The target, a HicB family protein from Comamonadaceae: MDDEDRYTRITLRIPKDLHQVLTTAAERTSKSLNAEIIGRLQASVPDDTESAALEVLPEGSALRHDLQSSIAQLHKLRNEKAILELRMYLSARTDTPMHDLRSTTARLEILRHEIALCEQSIQQFKLEALANYGPGSVPKHEADAKARKPKP

The starting minibinder, 92 residues: SLFDEMAKIAKSNNPAALREVKELLKEIKEDAGAFAGDPEAAEEMEAAIEKLIEVLDEVEESGDETRRQSRKITNIFKKLKEIDEELEEEEE

The two are predicted to dock like this:
Amino acid sequence: MDDEDRYTRITLRIPKDLHQVLTTAAERTSKSLNAEIIGRLQASVPDDTESAALEVLPEGSALRHDLQSSIAQLHKLRNEKAILELRMYLSARTDTPMHDLRSTTARLEILRHEIALCEQSIQQFKLEALANYGPGSVPKHEADAKARKPKP
Amino acid sequence: SLFDEMAKIAKSNNPAALREVKELLKEIKEDAGAFAGDPEAAEEMEAAIEKLIEVLDEVEESGDETRRQSRKITNIFKKLKEIDEELEEEEE
């Protein structure tokens, strides 16, 4: 009854071998079969909590803008890091010395730090978004505002 | 793999990343013998890279990647990966 708003029922037909694997995994960790399946489905969704956090945030809000900007920055940093790593790999594979090896190595170290900071900021924004606007939450600002609305 | 990583970057919808991938592809094309086990495979790699750069140029000019272009990009990177993996098996 109190769980009906959080769950939708579906019926699936799955191979017996897969059912056995999932049942065994659930028992090993003291979970229900349903919990094991849900956990694996959540892990397989291409969007993690980032997409969920963005979807719950109001359009035009500062928090939505900050989260979107940080995600874009993270992708940019990861792409730059991957490119530099690929250049070093190609240099080694083709026996072609990099004339800018020192600057590339220094940039990679900076990128590792910048990526970690960006990931930390994103995680903080995600937690705030889901805590205040996520499924089953009571919007903190709206709840406070409504509770304080004056009675004429 | 090398080409799998490049394909991910090429799909990032980031113009600077597309330019960097194109530069990497040009470098690979200039030294295709290091990535292909024989001259015929190297020629196939060079031709595939030229076609891939052409598609990436189109994406960069339009600022958007169409479904047809995305499929072409994926298929060409797959071909490049196959050529590259055949060489790695021979070296071991």
């Amino acid at each position: 009854m109190d769980d009906e708003d959080r769950y939708t029922r579906i019926t699936l037909r799955i191979p017996k071998d897969l059912h056995q694997v999932l049942t065994t995994a659930a028992e090993r960790t003291s979970k229900s079969l349903n919990a094991e399946i849900i956990g694996r489905l959540q892990a397989s969704v291409p969007d993690d909590t980032e997409s969920a956090a963005l979807e719950v945030l109001p359009e035009g809000s500062a928090l939505r803008h900050d989260l979107q900007s940080s995600i874009a920055q993270l992708h940019k940093l990861r792409n730059e890091k991957a490119i530099l790593e690929l250049r070093m790999y190609l240099s080694a594979r083709t026996d072609t010395p990099m004339h800018d090896l020192r600057s590339t190595t220094a940039r990679l170290e900076i990128l590792r730090h910048e990526i970690a900071l960006c990931e930390q900021s994103i995680q903080q924004f995600k937690l705030e978004a889901l805590a205040n606007y996520g499924p089953g939450s009571v919007p903190k600002h709206e709840a406070d505002a409504k509770a304080r609305k004056p009675k004429p | 793999s090398l080409f799998d990583e490049m394909a991910k970057i090429a799909k990032s919808n980031n113009p600077a990343a597309l330019r960097e991938v194109k530069e990497l592809l040009k470098e690979i094309k200039e030294d295709a013998g290091a990535f292909a086990g024989d001259p015929e495979a190297a020629e196939e790699m060079e031709a595939a890279i030229e076609k891939l750069i052409e598609v990436l140029d189109e994406v960069e000019e339009s600022g958007d990647e169409t479904r047809r272009q995305s499929r072409k990009i994926t298929n060409i990177f797959k071909k490049l990966k196959e050529i590259d993996e055949e060489l790695e098996e021979e070296e071991e």

The site was a helical stretch of the target, N79 to T94, and the following loop, with T96, P97 and M98. Target residues A82, I83, L86, Y89 and L90 offered a largely nonpolar surface, while R87 and R93 supplied positive charge.

All structures here were computed, and every binding effect is a prediction rather than a measurement. Each mutant was compared with the baseline, the best design so far. Edits always refer to binder residues.

## Mutant 1: E20A, F35M

Binder E20, in helix 2, lay against target I83 and formed a salt bridge with R87. Loop residue F35 rested on target L90, R93 and T94. With both edits, the target was predicted to find the binder a looser partner, and the baseline stayed. No reliable pose emerged; losing either the charge or the ring could have been responsible.

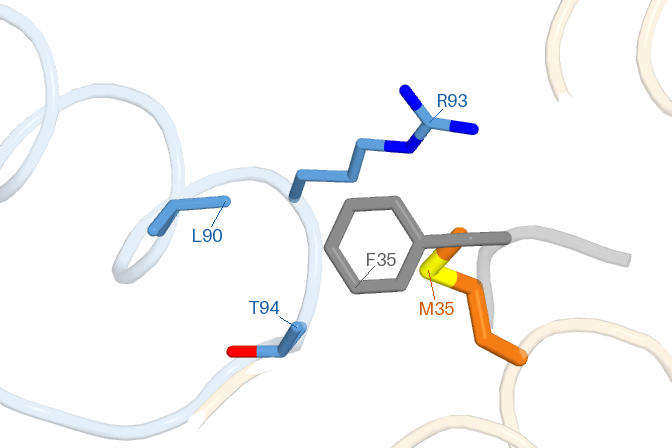
F35M overlaid on the earlier pose near target L90, R93 and T94, with the old side chain gray, the new orange and target residues blue. The close-ups each come from a single predicted structure, whose polar contacts are dashed; some don't hold up in repeat predictions, and the text doesn't count them.

## Mutant 2: A17L, A32P

Neither A17 in helix 2 nor A32 in the following loop touched the target consistently. Together the edits favored predicted binding and entered the baseline. L17 reached target N79, plausibly burying more surface, while P32 made no lasting contact. Binder S12 lost its hydrogen bond to target N79, and binder D31 its packing against target T94.

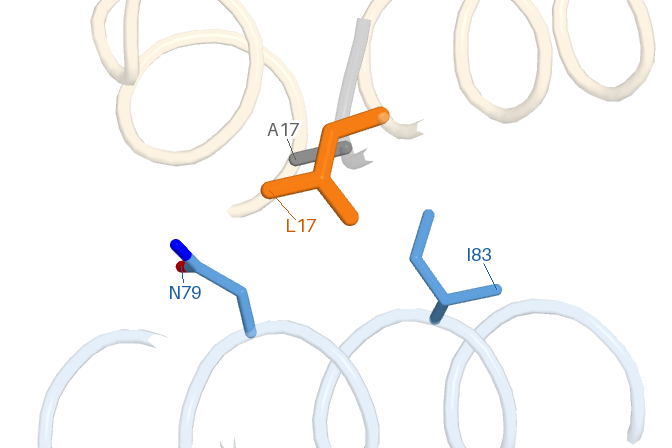
A17L beside target N79 and I83.

## Mutant 3: L2M, D84Y

L2 in helix 1 touched target Y89 and L90, and D84 in helix 4 paired with target R93. Predicted binding held about steady, so the baseline stayed. M2 met target L86 and Y89, and Y84 hydrogen-bonded to that tyrosine. A new salt bridge from binder E91 to target R93 may have offset the lost one.

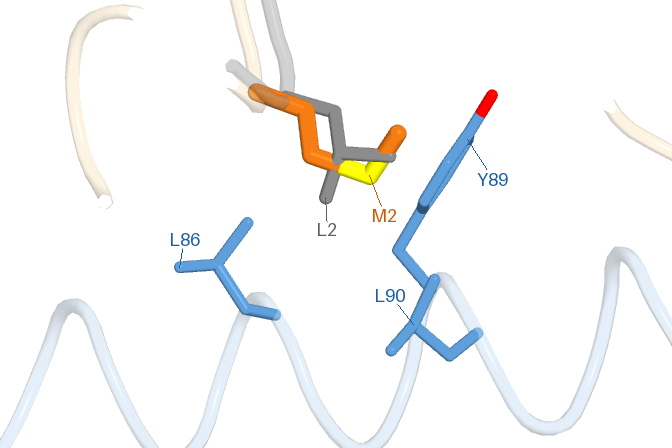
L2M beside target L86, Y89 and L90.

## Mutant 4: E20N, A34N

E20 contacted target I83 and R87, and loop residue A34 made a backbone hydrogen bond to target R93. The mutant was computed to destabilize binding and was dropped. N34 kept that bond and added contact with target T94. N20 retained only target I83, so an uncompensated loss at R87 may have mattered.

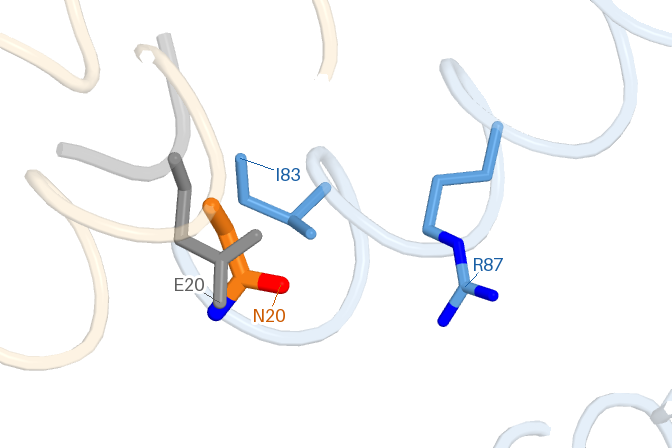
E20N beside target I83 and R87.

## Mutant 5: L24F, F35I

L24 in helix 2 nestled among target L86, R87 and L90, while F35 covered target L90, R93 and T94. Swapping in this pair left a far weaker predicted binder, which was discarded. Its pose was uncertain. Phenylalanine may have crowded the center, or branched isoleucine may have lacked the ring's reach.

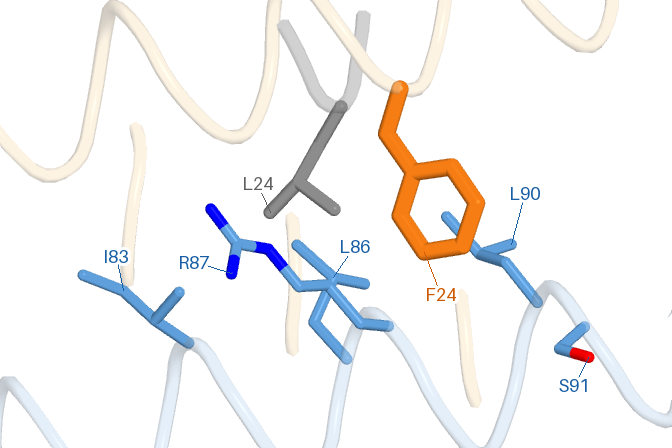
L24F among target I83, L86, R87, L90 and S91.

## Mutant 6: M6A, I28F

M6 in helix 1 grazed target L86, and I28 in helix 2 leaned on target L90. As for these edits, the binder ended up binding far worse in the model, and neither was kept. No dependable pose emerged, though a cavity at position 6 or crowding at 28 was plausible.

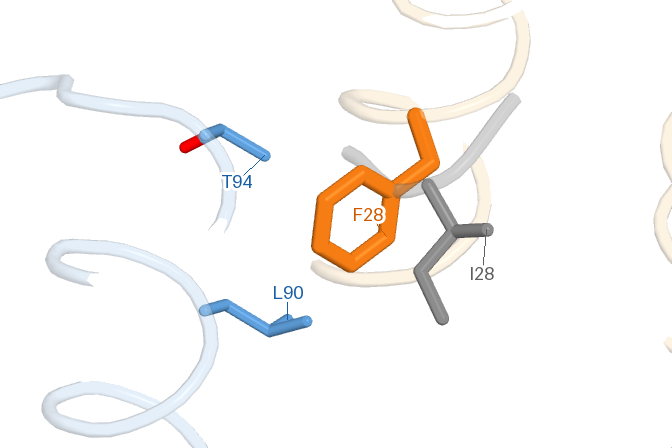
I28F overlaid on the earlier pose near target L90 and T94.

## Mutant 7: S12Q, E20M

Loop residue S12 only brushed target N79, while E20 engaged target I83 and R87. With these edits built in, the binder was a looser predicted partner, and the baseline stood. Q12 lay against target N79 and M20 against target I83. That packing apparently could not repay the lost salt bridge and binder I9's lost contact with target A82.

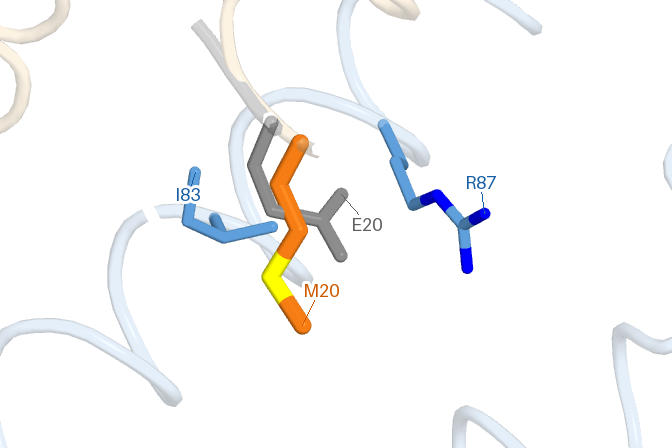
E20M beside target I83 and R87.

## Mutant 8: L2A, K8R

In helix 1, L2 touched target Y89 and L90, while K8 had no regular target partner. The edits favored modelled binding and were carried forward. A2 still met target Y89, and R8 hydrogen-bonded to target N79. Arginine's long reach and hydrogen-bond donors suit an amide, perhaps explaining the gain, but neither edit was tried alone.

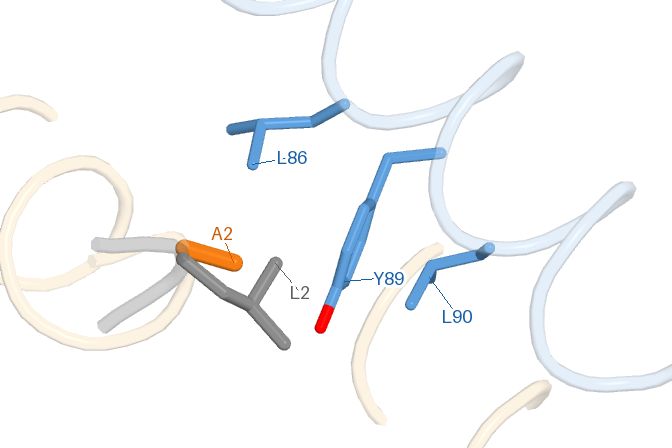
L2A beside target L86, Y89 and L90.

## Mutant 9: A2G, M6L, F35I

A2 sat against target Y89, M6 against target L86, and F35 against target L90, R93 and T94. The predicted verdict was much worsened binding, leaving the baseline unchanged. The binder could not be placed reliably. F35I had now appeared in two large setbacks, although glycine could also have loosened helix 1.

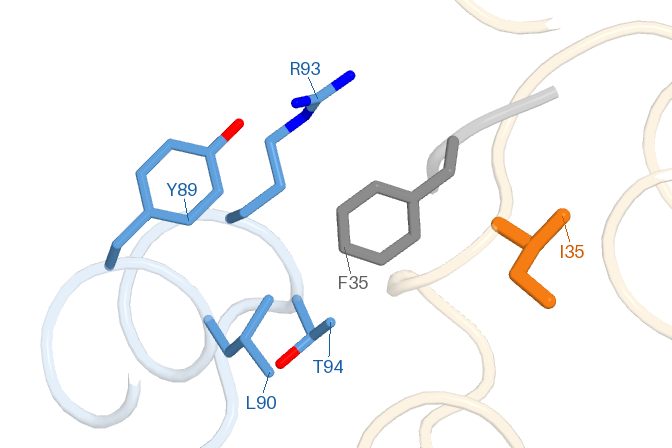
F35I overlaid on the earlier pose near target Y89, L90, R93 and T94.

## Mutant 10: E20W, A34M

E20 met target I83 and R87, while A34 lay against target R93 and T94. This change was computed to be strongly destabilizing for binding and was rejected. With no trustworthy pose, crowding by either larger side chain remained a guess.

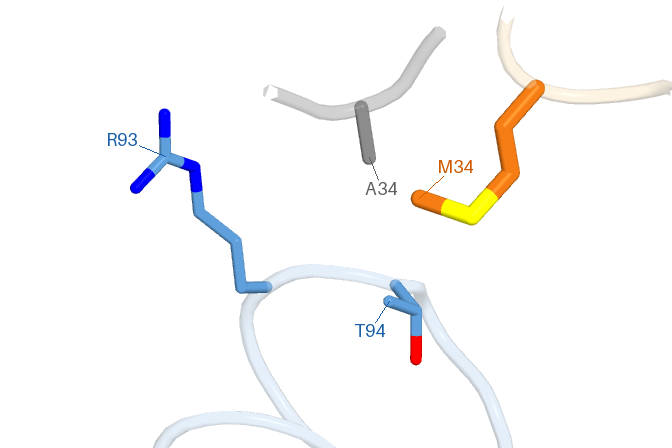
A34M overlaid on the earlier pose near target R93 and T94.

## Mutant 11: A2I, E20Y

A2 touched target Y89, and E20 still engaged target I83 and R87. Swapping in these residues was expected to leave a far weaker binder, so the baseline held. The pose was again unresolved. Together with E20W, this hinted that position 20 accommodated aromatic rings poorly.

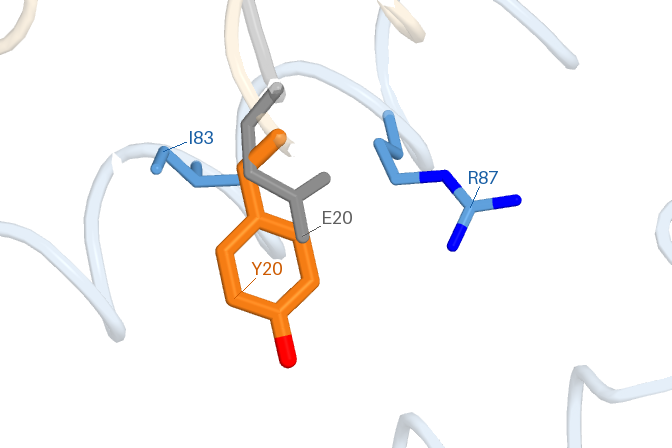
E20Y beside target I83 and R87.

## Mutant 12: D31H, E89A

Loop residue D31 skimmed target T94, and E89 in helix 4 had no persistent target contact. With this pair, the binder ended up binding better in the prediction and became the baseline. H31 lay against target T94 and hydrogen-bonded to T96, suggesting that a polar ring suited these threonines. A89 stayed uninvolved. Binder E88 regained its salt bridge with target R93, while binder E20 lost its own with target R87.

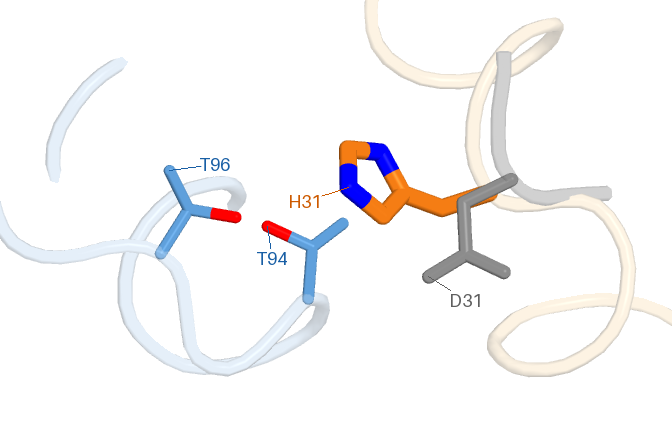
D31H near target T94 and T96, with the old binder overlaid on the new pose.

## Mutant 13: R67L, E88Y

In helix 4, R67 had no stable target contact, and E88 paired with target R93. The target was predicted to find this mutant a far looser partner, and it was set aside. Y88 touched and hydrogen-bonded to target R93 but offered no opposing charge, a possible cause. Binder H31 lost its bond to target T96, and binder F35 left target T94, although E20's salt bridge returned.

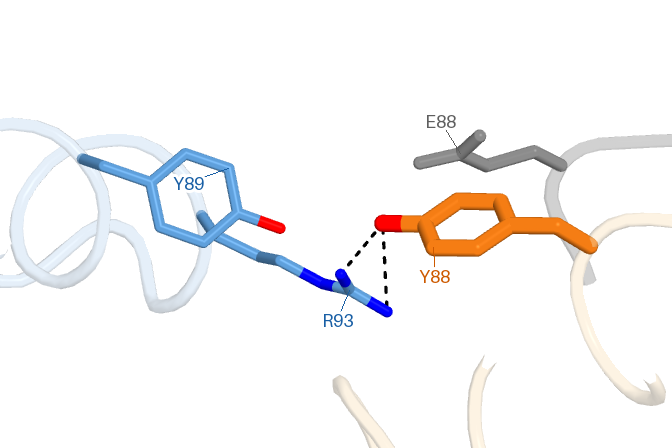
E88Y beside target Y89 and R93.

## Mutant 14: I9L, E20N, E27H

I9 in helix 1 touched target A82 and I83. In helix 2, E20 touched target I83, and E27 target L90. Together the edits favored predicted binding and joined the baseline.

L9 added contact with target N79. N20, unlike in mutant 4, hydrogen-bonded to target R87, which also gained a salt bridge from binder E23. H27 spread across target L90, T94, T96 and M98, hydrogen-bonding to T94 and the T96 backbone. Binder L24 and H31 added packing against target M98 and T96, respectively. Broader coverage of the target loop probably helped, though no edit's share was isolated.

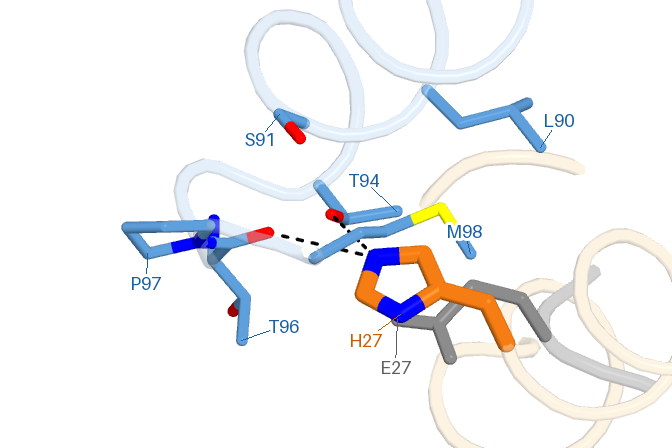
E27H among target L90, S91, T94, T96, P97 and M98.

## Mutant 15: R8W, F35L

R8 hydrogen-bonded to target N79, and F35 covered target L90, R93 and T94. Predicted binding worsened sharply, and the baseline stayed. W8 found no lasting partner, and L35 kept only target R93. Binder E23, L24 and H27 also lost contacts, suggesting that the disturbance spread.

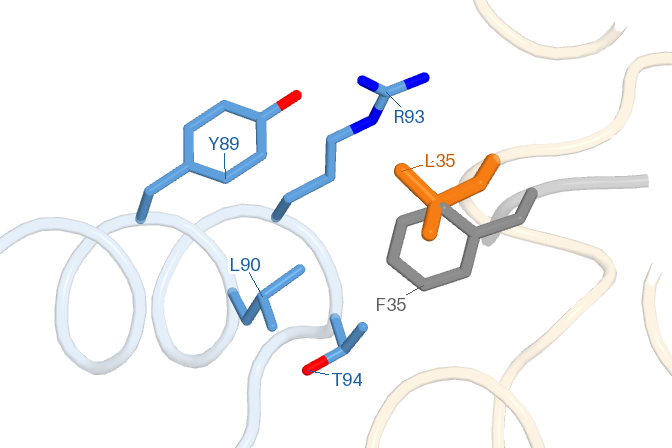
F35L beside target Y89, L90, R93 and T94.

## The resulting design

Mutant 14 was the overall best, predicted to bind far better than the start, with a confidently modelled interface. It carried L2A, K8R, I9L, A17L, E20N, E27H, D31H, A32P and E89A.

Its sequence: SAFDEMARLAKSNNPALLRNVKELLKHIKEHPGAFAGDPEAAEEMEAAIEKLIEVLDEVEESGDETRRQSRKITNIFKKLKEIDEELEAEEE

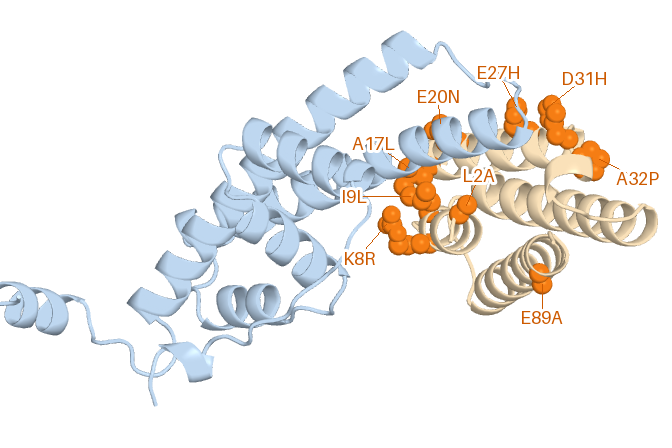
The final complex, with the target pale blue, the binder pale orange and side chains changed from the start as orange spheres.

The predictions favored a nonpolar center, with binder M6, L9, L17, L24 and I28 covering the target helix from N79 to L90; alanine sufficed at position 2. They also favored keeping binder F35: every mutant replacing it fared worse, though each carried other edits.

Around that center, they favored matched polar groups: binder R8 for target N79, binder N20 and E23 for target R87, and histidines at 27 and 31 for target T94 and T96. Target R93 was served by binder A34's backbone and acids at 84 and 88. With the caution that edits came in groups, the predictions argued against aromatic bulk at binder positions 8, 20, 24, 28 and 88, and against enlarging A34.